# Fitting a minibinder to a bacterial phosphotransferase

The surface this binder covers has two adjoining parts: the exposed edge of a β-strand, and a largely hydrophobic patch beside a helix near the N-terminus. It belongs to a phosphotransferase from Lysinibacillus telephonicus. The 68-residue binder lays two helices against the patch and pairs a strand with the edge.

Target sequence: MTFERGIYIITGIMASGKSTIAQMLAEQFEKGVHVRGDIFRKMIVKGNIDMTPDYSQSAVEQLKLRYKMAAKVAEMYYNAGFSVVIQDTYLGKEVISFLNEFESKPVYFITLNPSVESIINREQKRNKTGYTTWQVEPLYEVLINENPKIGLWIDS

Starting binder: MSEEYKELLKKFDGILSDEEKLALVAILMVAINKEFPGKLVRVRVYKDENGEPEIEKEESESNEFKFR

Folding the sequences together gives this model.
């Protein structure tokens, strides 16, 4: 079974399985790369400004920078003959600006949308290490109401 | 769900959770069928009344986006 070489973008809120699925998808190609979006955020040692529900302009600017870096890294690997799976929490209207950074084809955009109950159950079982600032429900509402309805949506 | 997809699901038994298997298989189905960004493709993944995994594909056109 041969899968088309391309750039695959996987988004979802916390505990959606996006990292595990992205890794496994990348492993299905003969030459596959998994670009984890959190590495670019963590490269900012001082001066990081995280996205919050209130959408500070400075946080949006850093988000766009992170998106641009992920797209450039993906393009470099793609041009070197790899398939690339990019995984991060791509939420809201800034998703369109991210998608416009890609020049290579094909680009597949995948949204993982498990039920809120499933996400909450997984989050509780994972031990609470990352999401003390946000409740699941507000991020779920951003995904449902603000993300562009394009590409592959997987409701589970 | 075709037997080809059921066989694909079995390859990930013991590796991924049921929900992860179904999501991954749905992605691979889109890639095999060469369905491209620019229209909405929704799938629903679930277990039926007998506990058997199912993938239901629904296509809808709401906001077409073209990559350059």
């Amino acid at each position: 079974m041969t899968f088309e070489r391309g750039i695959y973008i996987i988004t979802g809120i916390m505990a959606s399985g996006k990292s595990t699925i992205a890794q496994m998808l990348a492993e299905q190609f003969e030459k596959g790369v998994h670009v984890r979006g959190d590495i670019f955020r963590k490269m900012i040692v001082k001066g990081n400004i995280d996205m919050t529900p209130d959408y500070s302009q400075s946080a949006v600017e850093q988000l766009k920078l992170r998106y641009k870096m992920a797209a450039k890294v993906a393009e470099m690997y793609y041009n070197a003959g790899f398939s690339v799976v990019i995984q991060d929490t791509y939420l809201g209207k800034e998703v369109i600006s991210f998608l416009n950074e890609f020049e290579s084809k094909p680009v597949y955009f995948i949204t993982l949308n498990p039920s809120v109950e499933s996400i909450i159950n997984r989050e509780q079982k994972r031990n609470k290490t990352g999401y003390t600032t946000w409740q699941v429900e507000p991020l779920y509402e951003v995904l449902i109401n603000e993300n562009p309805k394009i590409g592959l949506w997987i409701d589970s | 769900m075709s037997e080809e997809y059921k066989e694909l699901l079995k390859k990930f038994d013991g590796i991924l959770s049921d929900e992860e298997k179904l999501a991954l298989v749905a992605i691979l189905m889109v890639a095999i069928n060469k369905e491209f960004p620019g229209k909405l493709v929704r799938v629903r993944v679930y277990k039926d009344e007998n506990g058997e995994p199912e993938i239901e594909k629904e296509e809808s056109e709401s906001n077409e986006f073209k990559f350059r």

All structures and outcomes here come from prediction, and no binding was measured. Each mutant carries substitutions in the binder and is compared with the reference, the best design so far.

## 1. Positions 12, 19, 37 and 41

With valine in place of Phe12, proline for Glu19, isoleucine for Pro37 and alanine for Val41, predicted affinity falls. The mutant has no reliable placement, so only the old contacts can guide us. Phe12 touches target Met24 and Gln28, Glu19 forms a salt bridge with target Arg122, and Pro37 and Val41 meet target Val107 and Leu152 respectively. Disturbing any of these could matter.

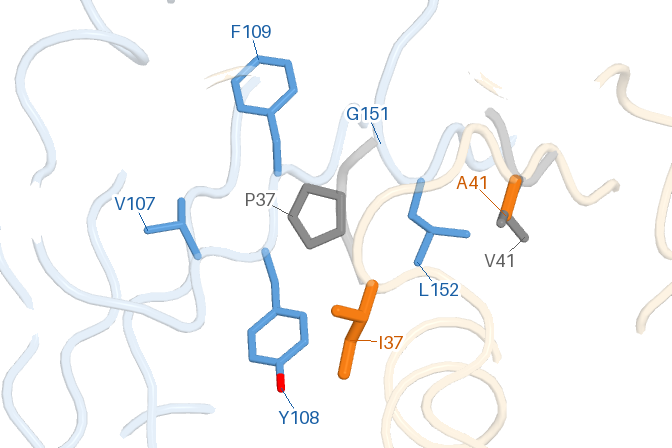
Alanine for Val41 and isoleucine for Pro37 near target Val107 and Leu152, with old side chains gray, new ones orange and target residues blue. Dashes in these pictures mark polar contacts in a single prediction; the discussion ignores those that don't recur across predictions.

## 2. Positions 20, 34, 41 and 65

Glutamine in place of Glu20, glycine for Lys34, isoleucine for Val41 and tyrosine for Phe65 are together predicted to be neutral. The tyrosine hydroxyl gains a hydrogen bond to target Asn100, while Gln20 loses touch with target Thr20. Ile41 preserves valine's contacts. The starting design remains the reference.

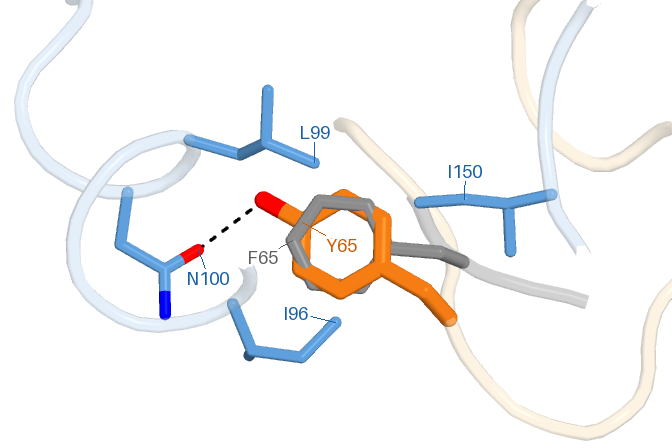
Tyrosine for Phe65 beside target Ile96, Leu99, Asn100 and Ile150.

## 3. Positions 19 and 41

Serine in place of Glu19 and proline in place of Val41 are disfavored by the calculation, which cannot position the binder with confidence. Serine has no charge to offer target Arg122. Proline lacks an amide hydrogen, a likely problem where Val41's backbone pairs with target Gly151 and Trp153.

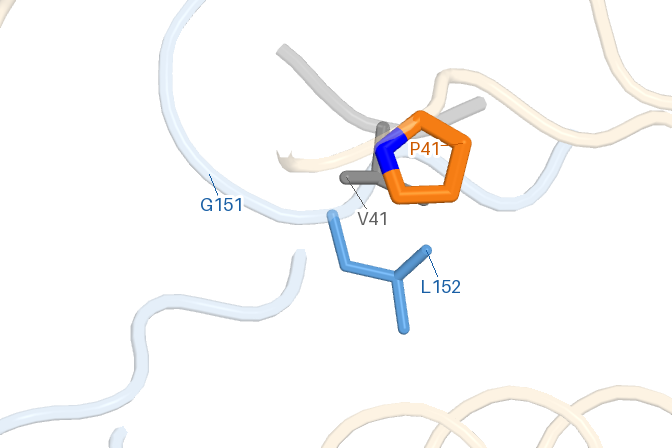
Proline for Val41 beside target Gly151 and Leu152.

## 4. Positions 18, 20, 39 and 45

Proline in place of Asp18, glutamine for both Glu20 and Lys39, and isoleucine for Val45 leave predicted affinity about level. Position 18 has no steady partner, position 39 bonds through its backbone, and Ile45 meets target Ile154 and Ser156 as valine does. Binder Glu19 loses its salt bridge without an evident net cost. The reference stays.

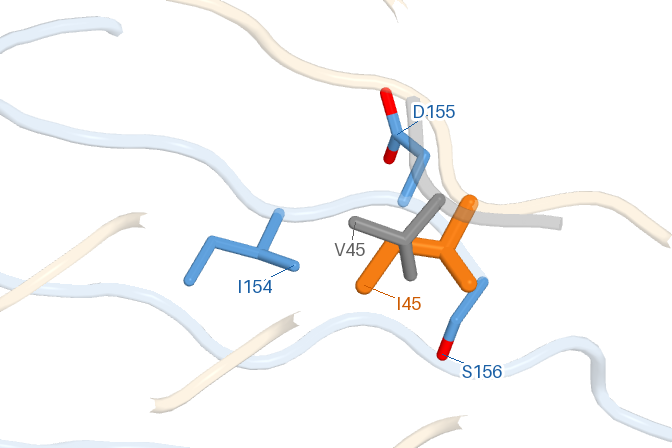
Isoleucine for Val45 beside target Ile154, Asp155 and Ser156.

## 5. Positions 35 and 43

With aspartate in place of Glu35 and alanine in place of Val43, predicted affinity rises sharply. Position 35 gives up only a glancing contact. Ala43 sheds valine's packing against target Leu152 and Ile154 but keeps the backbone bonds to target Trp153 and Asp155. Elsewhere, binder Ala31 gains a backbone bond to target Glu4. A smaller side chain may let the binder settle better, though neither substitution is tested alone. This mutant becomes the reference.

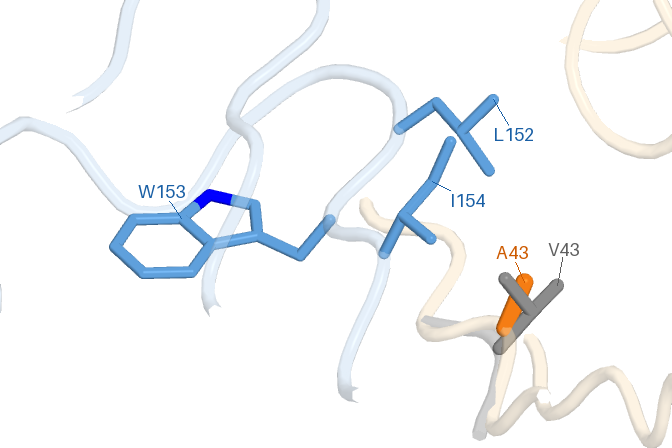
Alanine for Val43 beside target Leu152, Trp153 and Ile154.

## 6. Positions 19, 36, 40 and 65

Glutamine in place of Glu19, tyrosine for Phe36, alanine for Leu40 and valine for Phe65 are predicted to be highly deleterious. No dependable complex emerges. The set removes the charge facing target Arg122, adds a hydroxyl to the ring beside target Tyr108 and Leu152, and shrinks two side chains that cover target Ile150.

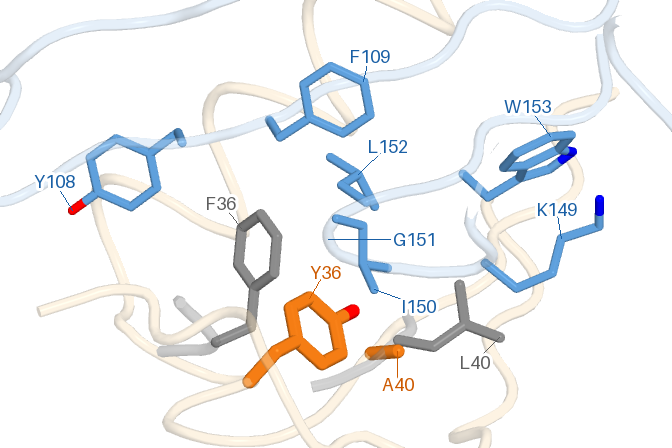
Tyrosine for Phe36 and alanine for Leu40 near target Tyr108, Ile150, Leu152 and Trp153.

## 7. Positions 32, 40, 41 and 64

Lysine in place of Ile32, tyrosine for Leu40, isoleucine for Val41 and aspartate for Glu64 are predicted to be beneficial. Where Glu64 only grazes the target, the shorter Asp64 nestles against target Pro148 and Lys149 and hydrogen-bonds to the latter's backbone. Lys32 trades hydrophobic packing for a bond to the backbone of target Thr2. Tyr40 and Ile41 keep their predecessors' partners. All four carry forward.

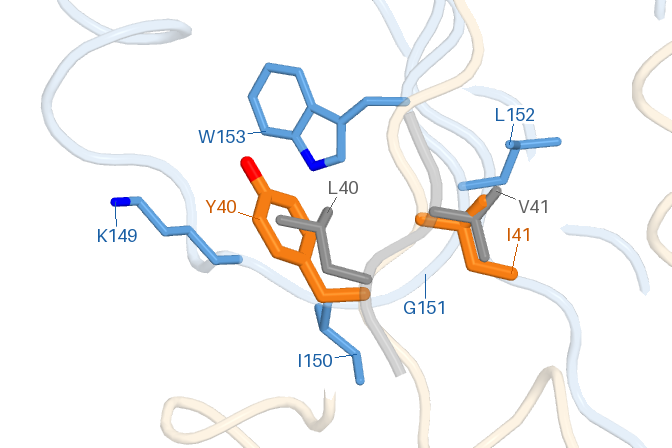
Tyrosine for Leu40 and isoleucine for Val41 along target Lys149 to Trp153.

## 8. Positions 4, 24, 43 and 62

The mutant with methionine in place of Glu4, tyrosine for Leu24, and tryptophan for both Ala43 and Ser62 is expected to be a much weaker binder. The aromatics gain contacts, including Trp43 with target Leu152 and Tyr24 with target Gln28. However, the first helix loses its hold on target Met1, Phe3 and Gln28, and position 62 loses its bond to the backbone of target Lys149. The added bulk may disturb the overall fit.

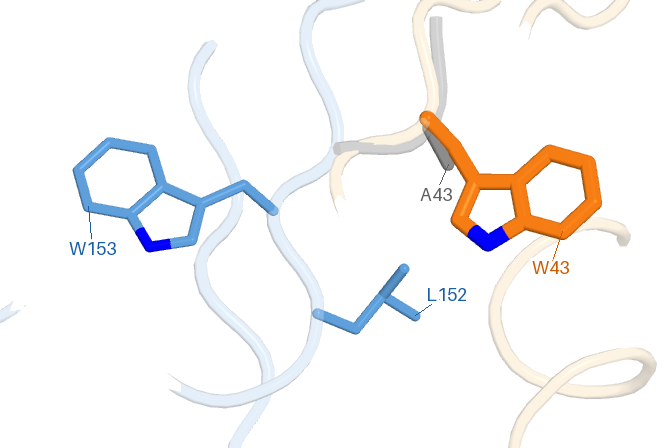
Tryptophan for Ala43 beside target Leu152 and Trp153.

## 9. Positions 23, 33, 37 and 63

Isoleucine in place of Ala23, lysine for Asn33, leucine for Pro37 and proline for Asn63 are favored by the calculation. Ile23 spans target Ile21 and Ile154, where alanine reaches only the latter. Leu37 exchanges proline's contact with target Tyr108 for a hydrophobic cluster of target Leu99, Val107 and Ile150. Pro63 meets target Lys149, while Lys33 contributes little contact. Fuller nonpolar packing plausibly explains the gain, and this is the new reference.

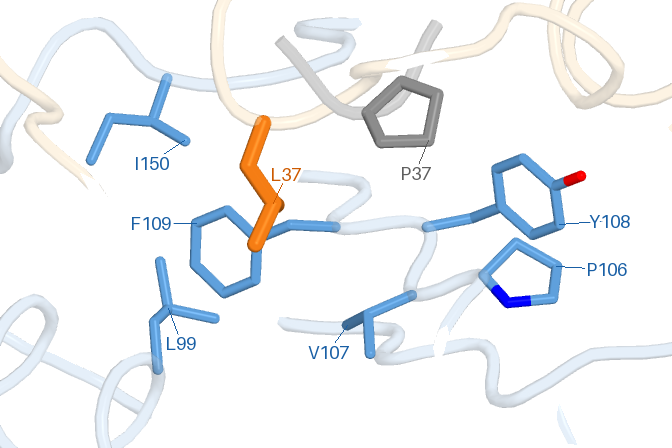
Leucine for Pro37 among target Leu99, Val107, Tyr108 and Ile150.

## 10. Positions 23, 32, 37 and 63

Alanine in place of Ile23, isoleucine for Lys32, proline for Leu37 and asparagine for Pro63 make predicted affinity fall steeply. All four restore starting residues. Ile32 recovers target Met1 and Phe3, but Ala23 no longer reaches target Ile21, and positions 37 and 63 disengage. This supports the value of the four replaced residues as a group.

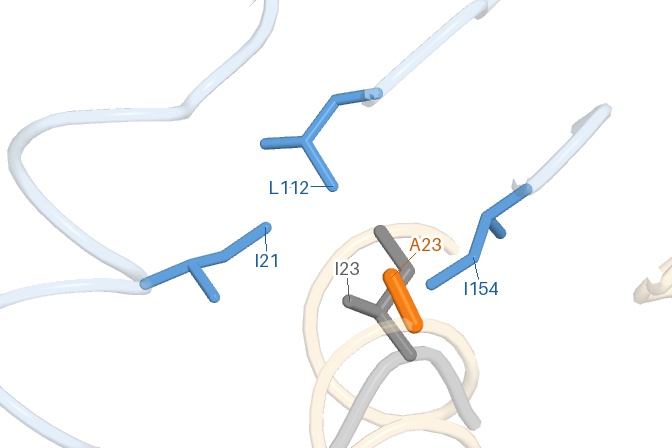
Alanine for Ile23 near target Ile21, Leu112 and Ile154.

## 11. Positions 5, 36, 42 and 65

Valine in place of Tyr5, leucine for Phe36, glutamine for Arg42 and isoleucine for Phe65 are predicted to be harmful. Each smaller side chain gives something up. Val5 loses target Met1, Leu36 loses target Phe109 and Leu152, and Ile65 loses target Leu99. Uncharged Gln42 cannot keep the salt bridge to target Asp155.

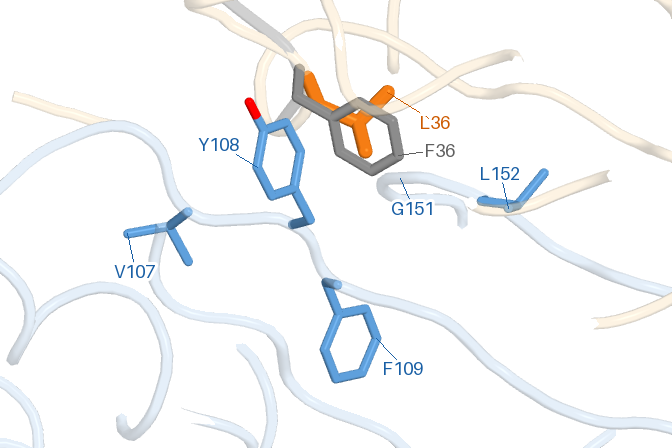
Leucine for Phe36 near target Tyr108, Phe109, Gly151 and Leu152.

## 12. Positions 26 and 37

Predicted affinity drops with glutamate in place of Ala26 and alanine in place of Leu37. Ala37 makes none of leucine's contacts with the hydrophobic cluster, and Glu26 puts a charge against nonpolar target Leu152 and Ile154. Either could be responsible.

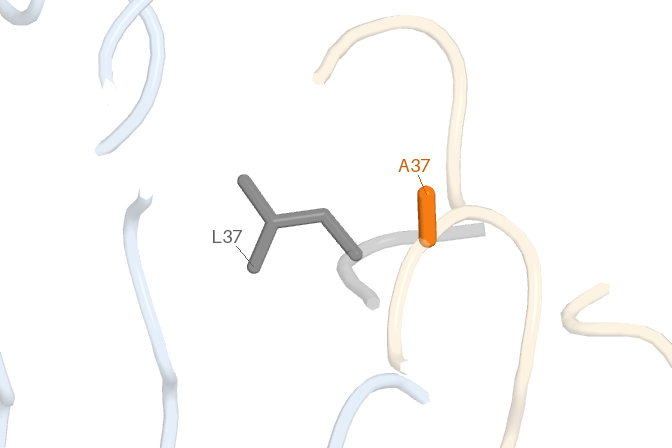
Alanine for Leu37, with the old binder laid onto the new pose and no target residue near enough to draw.

## 13. Positions 23 and 44

Leucine in place of Ile23 and isoleucine in place of Arg44 are disfavored by the calculation. Leu23 keeps target Ile21 and Ile154 and adds target Leu112, while position 44 only brushes target Asp155 in either form. Binder Leu24 slips off target Met24, but the contacts offer no clear explanation.

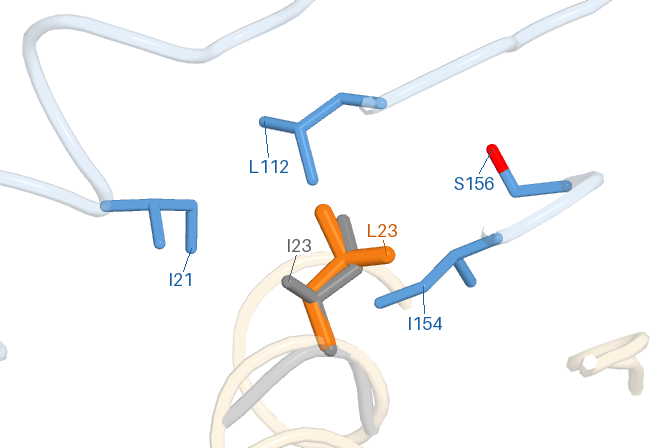
Leucine for Ile23 among target Ile21, Leu112 and Ile154.

## 14. Positions 5, 27, 32 and 45

Methionine in place of Tyr5, threonine for Ile27, tyrosine for Lys32 and glutamine for Val45 are predicted to be very harmful. The binder's position becomes uncertain. In the reference, Ile27 lies against target Phe3, Tyr8 and Ile110, and Val45 against target Ile154. Polar groups probably suit these greasy spots poorly.

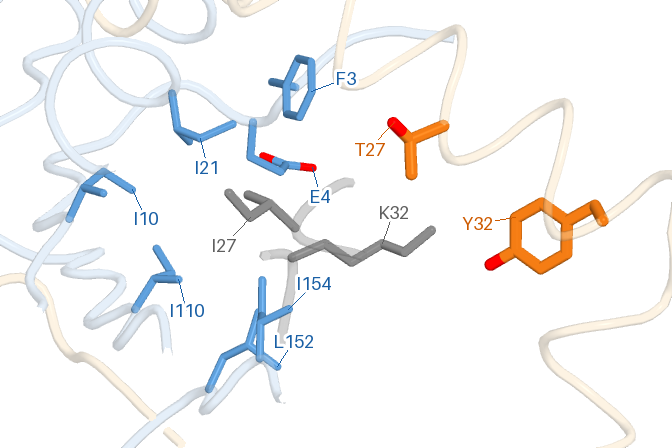
Threonine for Ile27 and tyrosine for Lys32, laid onto the earlier design's pose near target Phe3, Glu4 and Ile110.

## 15. Positions 5, 32, 41 and 45

With phenylalanine in place of Tyr5, serine for Lys32, valine for Ile41 and isoleucine for Val45, the mutant is expected to be a weaker binder. Positions 5, 41 and 45 keep their partners. Ser32 only skims target Glu4, where lysine lies against it, and binder Leu24 loses target Ile21 and Met24. These losses may account for the decline.

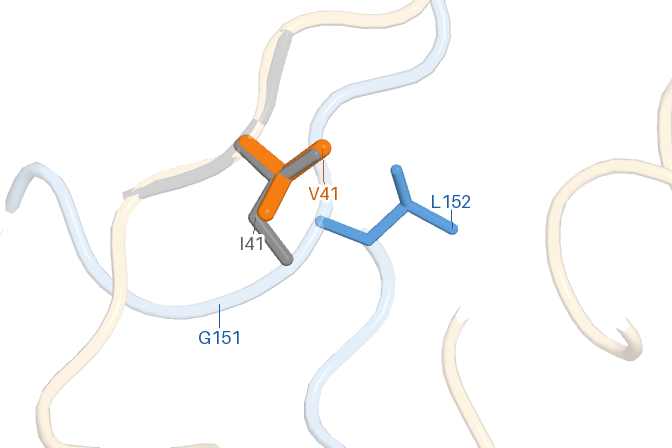
Valine for Ile41 beside target Gly151 and Leu152.

## 16. Positions 20, 40, 41 and 62

Glutamine in place of Glu20, threonine for Tyr40, leucine for Ile41 and alanine for Ser62 are predicted to be strongly deleterious. Gln20 and Leu41 retain the old contacts. Thr40 gains a bond to the backbone of target Lys149 but no longer covers target Trp153. Ala62, lacking a hydroxyl, loses its own bond to that backbone.

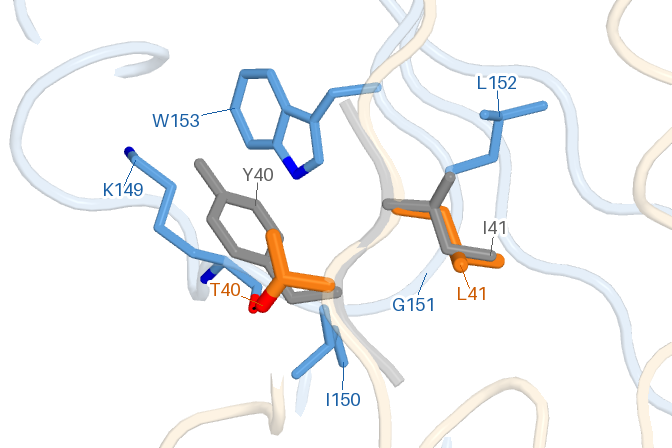
Leucine for Ile41 and threonine for Tyr40 along target Lys149 to Trp153.

## 17. Positions 4, 12, 40 and 64

Leucine in place of Glu4, lysine for Phe12, glutamine for Tyr40 and glutamate for Asp64 lower predicted affinity greatly. Leu4 still meets target Met1, but Lys12 abandons target Met24 and Gln28, and Gln40 misses target Trp153. Glu64 keeps its hydrogen bond with less packing. Losing two aromatic faces is a plausible cause.

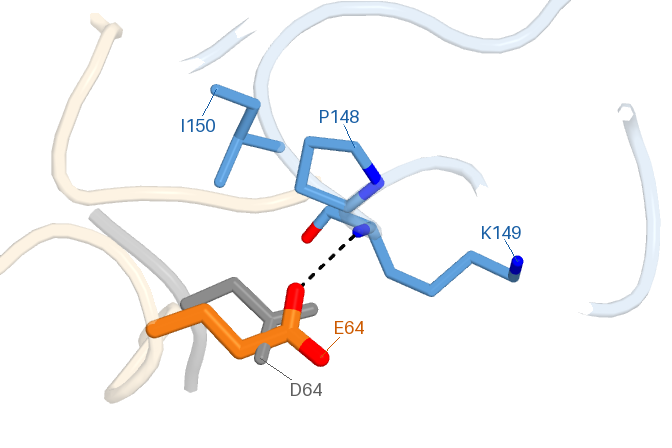
Glutamate for Asp64 beside target Pro148, Lys149 and Ile150.

## 18. Positions 43, 44, 45 and 64

Asparagine in place of Ala43, phenylalanine for Arg44, isoleucine for Val45 and glycine for Asp64 are heavily disfavored by the calculation. The strand pairing survives, but Asn43 presses a polar group against target Leu152, and Gly64 loses all of aspartate's contacts. Phe44 touches target Asp155, while Ile45 loses target Ser156. Both crowding at 43 and the released loop may contribute.

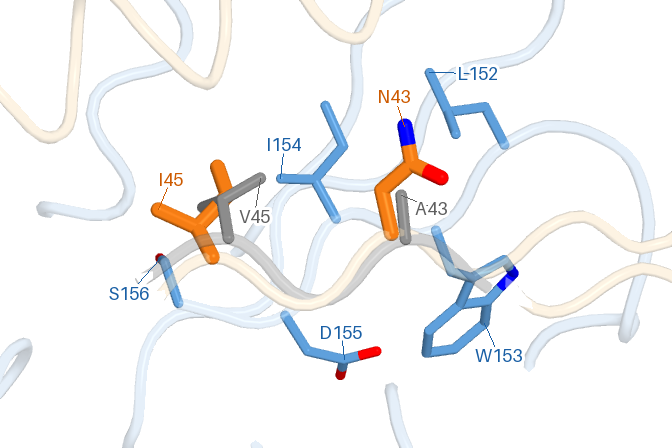
Asparagine for Ala43 and isoleucine for Val45 along target Leu152 to Ser156.

## The resulting design

The best design is mutant 9, which includes the substitutions of mutants 5 and 7. Its interface is modelled confidently, and its predicted affinity is far above the starting design's.

Final binder: MSEEYKELLKKFDGILSDEEKLILVAILMVAKKKDFLGKYIRARVYKDENGEPEIEKEESESPDFKFR

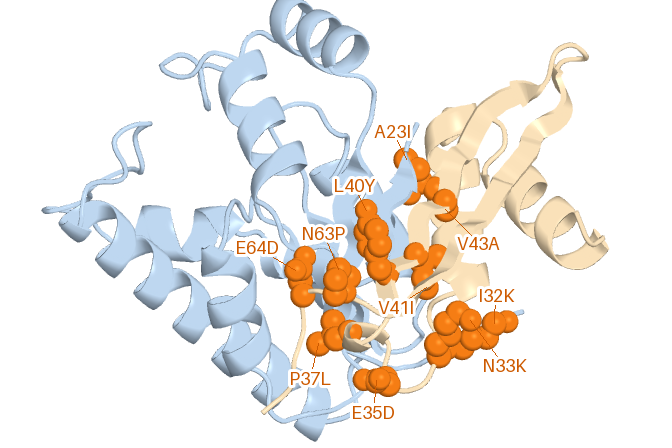
The final complex, with the target pale blue, the binder pale orange and side chains that differ from the start as orange spheres.

## What this target wants

Because substitutions come in groups, each preference is an inference. The predictions favor a binder strand whose backbone at 39, 41, 43 and 45 pairs with target Gly151, Trp153 and Asp155. They favor alanine at 43, isoleucine or valine at 41, and tyrosine or leucine at 40 to cover target Trp153.

Around that strand, they favor hydrophobic side chains: binder Phe12, Ile23, Leu24 and Ile27 over the helix-side patch, Phe36 against target Tyr108 and Leu152, and Leu37 with an aromatic residue at 65 over target Leu99 and Ile150. At the rim, they favor binder Glu19 facing target Arg122, Arg42 facing target Asp155, and Ser62 and Asp64 bonding to the backbone of target Lys149.

The calculation disfavors designs that put proline in the paired strand, enlarge position 43, shrink 37 or 40, or bring polar groups onto the hydrophobic surfaces. Extra contacts alone do not guarantee a better predicted binder.